# Nanobody substitutions against a response regulator

The target is a response regulator, possibly a single domain of it.

Target sequence: MLKAVILDANAVARNLLTSVLNNGGHEVVGDANLAPASLARVIRLKPQIVCIDIGETNEEGLAIIDQLRRELPKALLFLVSAKIDATILQAAQQRGVHGFIVKPFNSVAVLTSIRNTILRIAKQQRAAAQPPADTQDSAALDNSSAPDAV

Starting nanobody (VHH), numbered sequentially along the chain: DVQLVESGGGLVQAGGSLRLSCAASGFTDNILLMYWGRQAPGKGREWVSGILWDGGQTYYASSVKGRFTISRDNAKNTLYLQMNNLKPEDTALYYCATLTFGASPPSSLEQYWGQGTQVTVSS

Computed backbone of the complex, before any changes:
């Protein structure tokens, strides 16, 4: 359904996740390590999903996330990690990561995470497209000024 | 609002077992992670075990791996921690916590905490 790319220094991890995504109805159009040429190639594939393991959560890895967010602003970005804790997840979210995939891979868990992230983003986009509920108005409905309820 | 209520703590002898529960309410499709942490008297908080709510993948601190098992009951929105082969160093206040997505994009992650349940392991 969606075009995906996988960025991970570990080739076994890339192969396993490729199989999970393809069997789950997504098309993996590329996979690579994190070298700059590999990033440029992945970006040119115009993927809709990016799964990236940056290894250690450090400035270099977070800068790659920033680049992907800038170069592929419409793509959904999933952080892949063998390690889970609140600090790592919060730092990645602050950089604009949309979802999370954890190692070792479980096909149901991975595909559920992707589906629920897509649904959450679509719900947020629908809400943002509606006019603000400025109607808390007091306005009582009589239209002046302050935002209020119906 | 997410509300978290822990239960199942108590006094147990070394080598014994306890099962902790965390009843969660106020859930929507916004939970990223639920986890157990612990805090021994006079020490900092220690991460113990967590579960990603989407798909149920689980993680453990090295100090508890092989002895503790995290699980959940989706129908009851309840998180469990089965603790086996308990040691005196497992003595702590055990608390349940969540990371949830905020309502507004870009969503921040918000953290919620229970009050905790005391586990005391005697030698």
């Amino acid at each position: 359904m969606l075009k995906a790319v996988i960025l991970d220094a570990n080739a076994v991890a890339r192969n396993l996740l490729t199989s999970v995504l393809n069997n789950g109805g997504h098309e993996v159009v590329g996979d690579a390590n994190l070298a700059p040429a590999s990033l440029a190639r992945v970006i040119r594939l115009k993927p809709q999903i990016v799964c990236i393991d940056i290894g250690e959560t450090n400035e270099e890895g977070l800068a790659i996330i920033d680049q992907l967010r800038r170069e592929l602003p419409k793509a959904l970005l999933f952080l892949v990690s063998a390690k889970i804790d609140a600090t790592i997840l919060q730092a990645a979210q602050q950089r604009g990561v949309h979802g999370f995939i954890v190692k070792p891979f479980n096909s149901v868990a991975v595909l559920t995470s992707i589906r629920n992230t897509i649904l959450r983003i679509a719900k947020q986009q629908r809400a943002a497209a509606q006019p603000p509920a400025d109607t808390q108005d007091s306005a009582a409905l009589d239209n002046s000024s302050a935002p209020d309820a119906v | 609002d997410v509300q978290l209520v822990e239960s199942g703590g108590g006094l147990v002898q070394a080598g014994g077992s306890l099962r902790l529960s965390c009843a969660a309410s106020g859930f929507t499709d916004n939970i990223l992670l639920m986890y157990w942490g612990r805090q021994a008297p006079g020490k900092g908080r220690e991460w113990v075990s967590g579960i990603l709510w989407d798909g149920g993948q689980t993680y453990y601190a090295s100090s508890v791996k092989g002895r503790f098992t995290i699980s959940r009951d989706n129908a009851k929105n309840t998180l469990y921690l089965q603790m086996n082969n308990l040691k005196p160093e497992d003595t702590a206040l055990y608390y349940c916590a969540t990371l949830t997505f905020g309502a507004s994009p870009p969503s921040s992650l918000e953290q919620y905490w229970g009050q905790g349940t005391q586990v005391t392991v005697s030698s």

All structures and outcomes here are computed predictions, and none comes from an assay.

## F101->Y

F101 lies in CDR3 of the starting binder, which has no reliable pose. With F101->Y, predicted association with the target improves, making this the running best. Y101 rests against target Q93 and R120 and hydrogen-bonds to R120. The added hydroxyl probably helps anchor the ring.

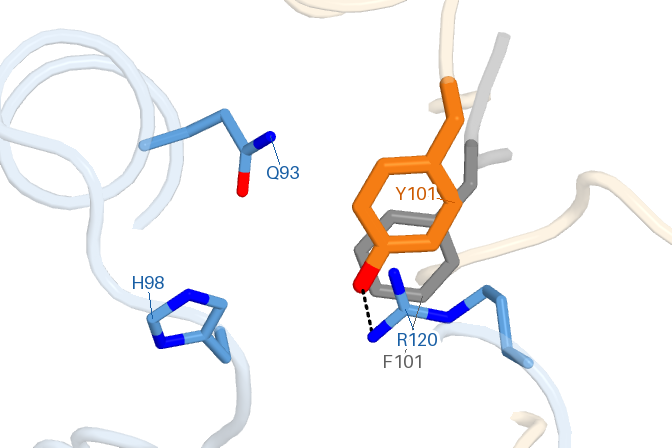
F101->Y near target Q93, H98 and R120, with the old side chain gray, the new one orange and target residues blue. Dashes in these pictures mark polar contacts in a single prediction; the text goes by what most predictions agree on, which may be fewer bonds.

## L52->S/Q57->L

In CDR2, L52 touches target I84 and F100. Binder Q57 hydrogen-bonds to the target backbone at F100 and V102 and contacts V102 and A109. The variant's predicted binding falls far short of the running best. No reliable pose remains, plausibly because serine gives up hydrophobic contact and leucine cannot make glutamine's hydrogen bonds.

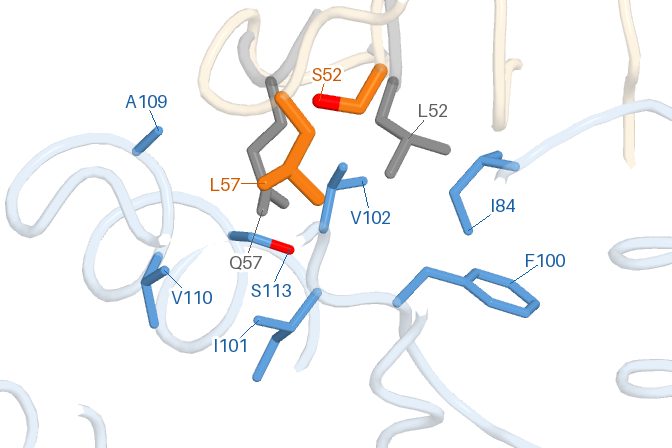
L52->S/Q57->L overlaid on the earlier pose, near target I84, F100, V102 and A109.

## S104->R/S107->N

In CDR3, S104 has no stable contact and S107 grazes target Q93. With both substitutions, the binder likely ranks above the running best, and both are kept. N107 hydrogen-bonds to target R120 and, through its backbone, to Q93, while R104 stays free. Binder L33 gains target I84, and binder D54 loses a backbone bond to target N116. The N107 bonds may explain the gain, but neither substitution is tested alone.

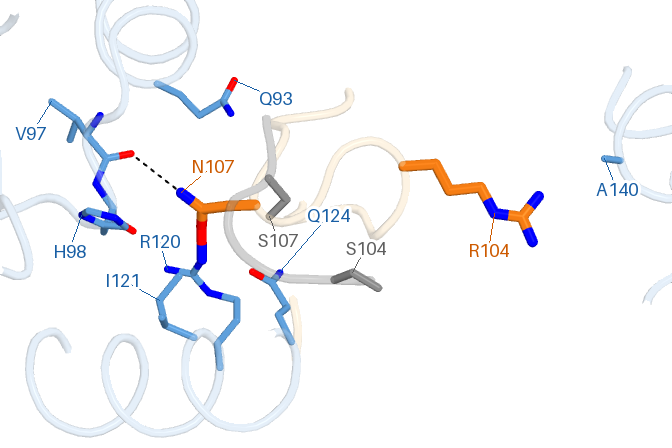
S104->R/S107->N near target Q93, R120 and Q124, with the old binder overlaid on the new pose.

## T28->I/T58->I

Neither T28 in CDR1 nor T58 in CDR2 contacts the target consistently. The pair is predicted to enhance affinity greatly over the running best and is carried forward. I28 stays free, and I58 only brushes target V102. However, binder D54 and the G55 backbone now hydrogen-bond to target S113, and D54 regains its bond to target N116. The benefit may therefore be indirect, through a better-seated CDR2.

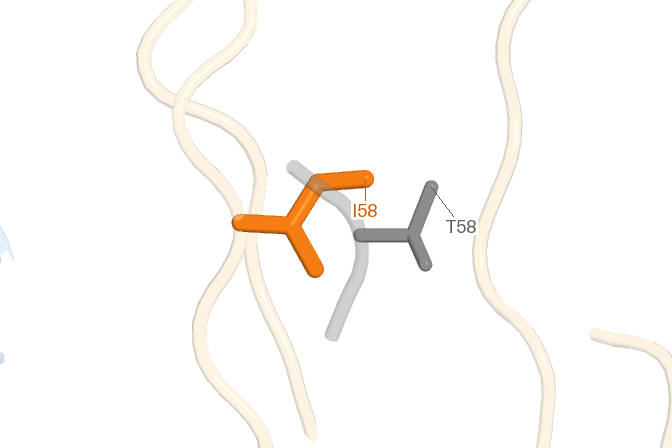
T58->I, with no target residue close enough to be drawn.

## Y101->D

Y101 leans on target R120 and hydrogen-bonds to it. In this binder, Y101->D sharply reduces modelled binding, so tyrosine stays. The variant has no dependable pose. Aspartate could pair with arginine in principle, but it probably lacks the reach and surface of the ring.

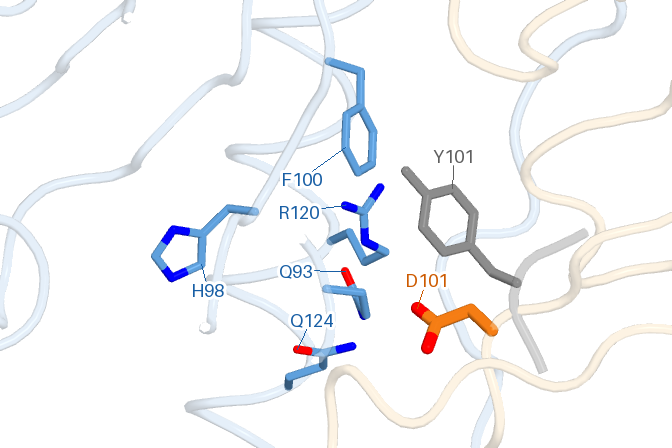
Y101->D near target Q93, H98, F100 and R120.

## G102->S/A103->R

G102 and A103 in CDR3 make no lasting target contact. The variant's predicted affinity comes out ahead, and it becomes the running best. The new residues also stay free, but binder Y101 regains contact with target Q93, and the binder's L109 backbone hydrogen-bonds to that same glutamine. A change in the loop's preferred shape could be responsible.

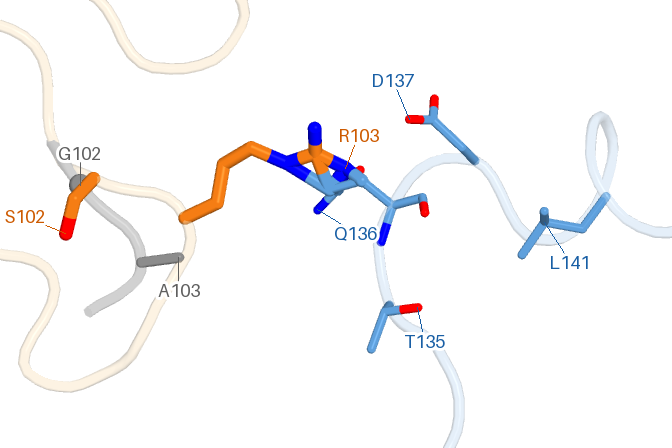
G102->S/A103->R near target T135, Q136, D137 and L141.

## F27->Y/G55->S

F27 in CDR1 has no stable contact, while the G55 backbone in CDR2 bonds to target S113. With these substitutions, predicted association deteriorates greatly, and neither is kept. Y27 stays free and S55 meets target A109. Binder D54 trades its hydrogen bond from target S113 to N116, and binder L52 moves from target F100 to I84. A side chain at position 55 may displace CDR2.

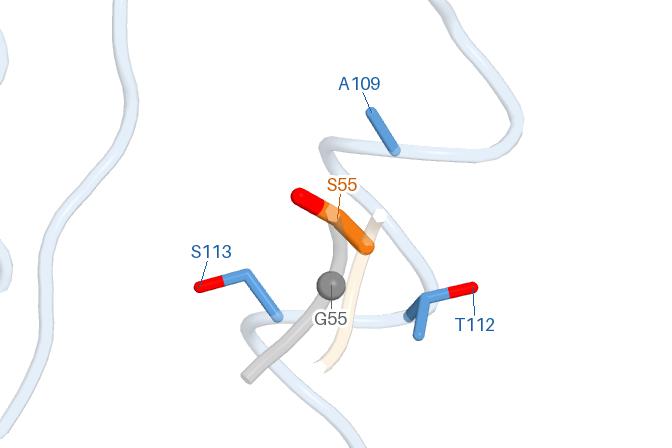
G55->S near target A109, T112 and S113.

## Y101->F/L109->D

In CDR3, Y101 contacts target Q93 and R120. Binder L109 lies against target L89, Q90 and Q93, with backbone bonds to both glutamines. In predicted binding, the variant badly underperforms the running best. It cannot be placed reliably on the target. Losing the hydroxyl, putting a charge against target L89, or both could account for this.

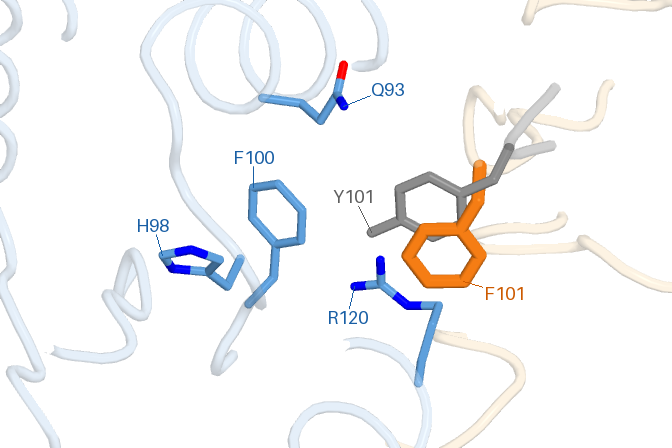
Y101->F overlaid on the earlier pose, near target Q93, H98, F100 and R120.

## G55->F

G55, whose backbone bonds to target S113, now changes alone. With G55->F, the binder likely ranks far below the running best. The ring reaches target N106, V108 and A109, but the pose shifts: binder D54 loses target S113, and binder L52 again swaps target F100 for I84. Together with the serine variant, this suggests that the turn needs glycine's small size or backbone freedom.

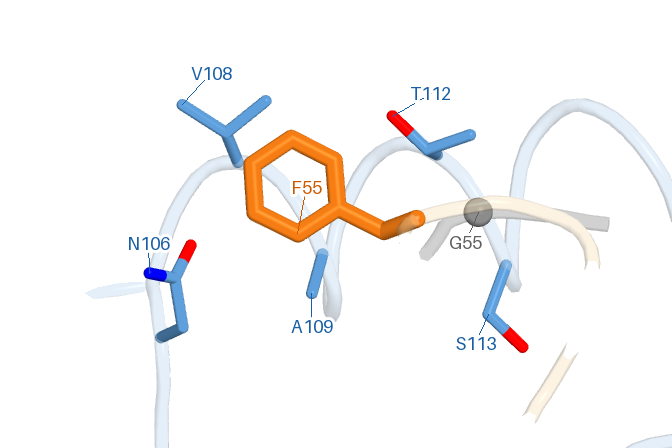
G55->F near target N106, V108, A109 and S113.

## G56->R/L99->V

G56 in CDR2 skims target A109, and L99 in CDR3 nestles against target A86, L89 and Q90. The pair is predicted to reduce affinity steeply compared with the running best. No convincing pose emerges. Arginine may crowd the CDR2 turn, and valine may be too short to reach the target helix.

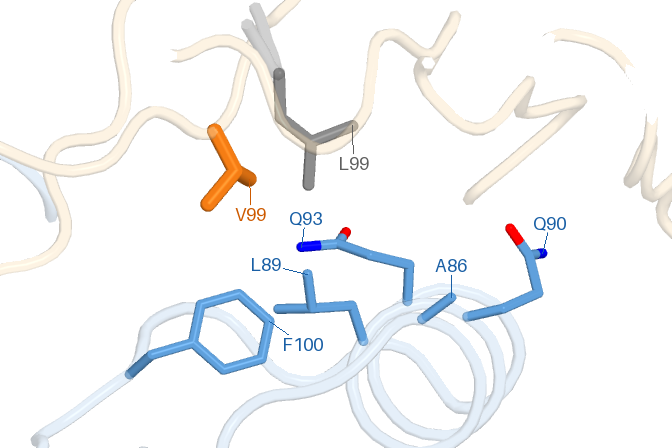
L99->V near target A86, L89 and Q90.

## D54->L/Q111->F

D54 in CDR2 touches and hydrogen-bonds to target S113, and its backbone bonds to target N116. Q111 in CDR3 only grazes target A86 and Q90. In this binder, the pair greatly weakens computed binding and is dropped. The pose becomes uncertain. Leucine cannot replace aspartate's side-chain bond, although the bulk of binder F111 could also contribute.

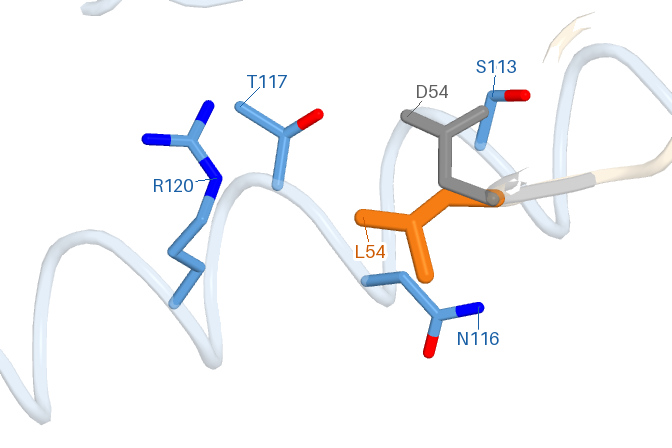
D54->L overlaid on the earlier pose, near target S113, N116, T117 and R120.

## L99->F/S108->N

In CDR3, L99 contacts target A86, L89 and Q90, and S108 lightly touches target Q93. The variant's predicted affinity comes out far behind the running best. F99 keeps the same partners, while N108 bonds to the backbone of target G96 and meets target H98. Yet the pose moves, separating binder L33 from target I84 and binder L52 from target F100, and breaking the D54 bond to target S113. Either larger residue might lever the binder out of position.

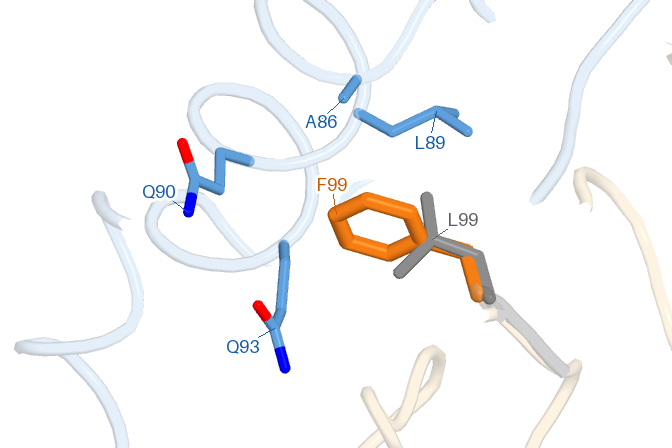
L99->F near target A86, L89, Q90 and Q93, with the old binder overlaid on the new pose.

## Y101->W/R103->L

Y101 sits against target Q93 and R120 and bonds to R120, while binder R103 has no stable partner. With Y101->W/R103->L, modelled association worsens greatly, and the running best stands. W101 adds contact with target H98 and F100 but lacks the R120 hydrogen bond, and L103 stays free. Binder W47 loses target A86, L52 loses target F100, and D54 loses its bond to target S113. The larger ring may disturb the wider fit, though its effect is not isolated.

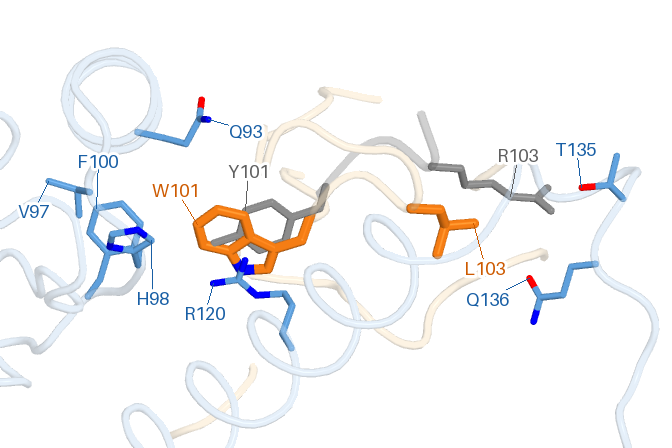
Y101->W/R103->L near target Q93, H98, F100 and R120.

## I58->T/N107->S

These substitutions restore two starting residues. I58 brushes target V102, and the N107 backbone bonds to target Q93. The variant's predicted binding trails the running best by a wide margin. T58 has no stable contact, while S107 keeps the backbone bond and adds another to Q93. The pose shifts, and CDR2 again loses the L52 contact with target F100 and the D54 bond to target S113. This fits an indirect supporting role for I58, N107 or both.

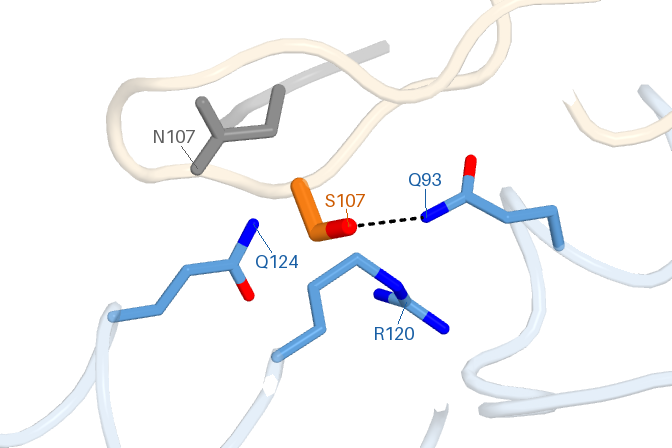
N107->S near target Q93, R120 and Q124.

## R103->Y/L109->F

In CDR3, R103 is free, whereas L109 fits against target L89, Q90 and Q93. With this pair, the binder likely ranks far below the running best. No trustworthy pose is found. Phenylalanine may be too bulky to let the position 109 backbone bond to the target helix, but an effect of losing R103 cannot be excluded.

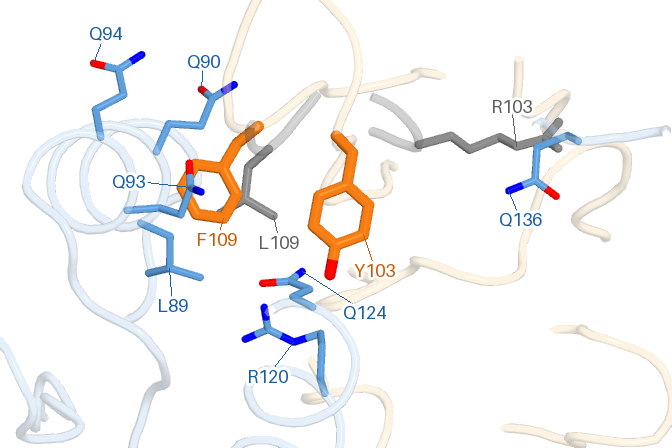
R103->Y/L109->F overlaid on the earlier pose, near target L89, Q90, Q93 and Q136.

## Y101->D with S102 and R103 present

Y101 now contacts target Q93 as well as R120, to which it still bonds. Compared with the running best, Y101->D is again predicted to reduce affinity greatly. D101 scarcely reaches Q93 and forms no salt bridge with R120, and binder D54 slips from target S113 toward N116. Opposite charge alone seems a poor replacement for the ring.

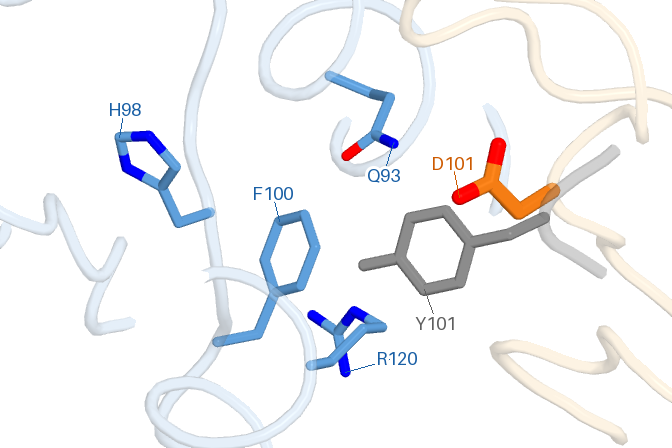
Y101->D near target Q93, H98, F100 and R120.

## Overall best: T28->I/T58->I/F101->Y/G102->S/A103->R/S104->R/S107->N

This design is predicted to bind far better than the starting nanobody, and its interface is modelled with confidence.

Final sequence: DVQLVESGGGLVQAGGSLRLSCAASGFIDNILLMYWGRQAPGKGREWVSGILWDGGQIYYASSVKGRFTISRDNAKNTLYLQMNNLKPEDTALYYCATLTYSRRPPNSLEQYWGQGTQVTVSS

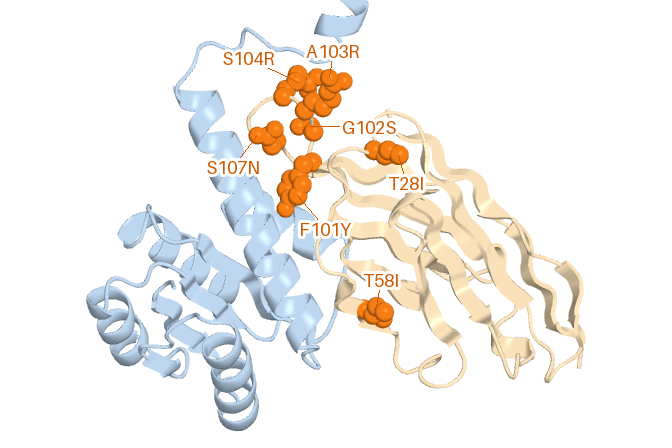
The final complex, with the target pale blue, the binder pale orange and side chains that differ from the start as orange spheres.

## What the predictions favor

In CDR3, the predictions favor tyrosine at 101, which offers both a ring and a hydrogen bond to target R120. They also favor leucines at 99 and 109 against the target helix spanning A86 to Q93. The backbones of binder N107 and L109 hydrogen-bond to the same helix.

In CDR2, they favor aspartate at 54 and glycine at 55, both bonding to target S113. Glutamine at 57 bonds to the target's strand backbone at F100 and V102, while leucine at 52 covers those hydrophobic residues. Around this core, binder L32 meets target F100, and the hydrophobic or aromatic L33, Y35, W47 and Y59 cover target A82 to A86. These outer positions are not varied.

Positions with little direct contact are worth exploring, since the paired substitutions at 28/58 and 102/103 improve predicted binding. The clearest things to avoid are aspartate at 101 and phenylalanine at 55, each tested alone. Paired variants also caution against resizing the CDR3 leucines or making positions 54 and 57 hydrophobic. New local contacts do not compensate in any variant where binder L52 leaves target F100 and binder D54 loses its bond to target S113.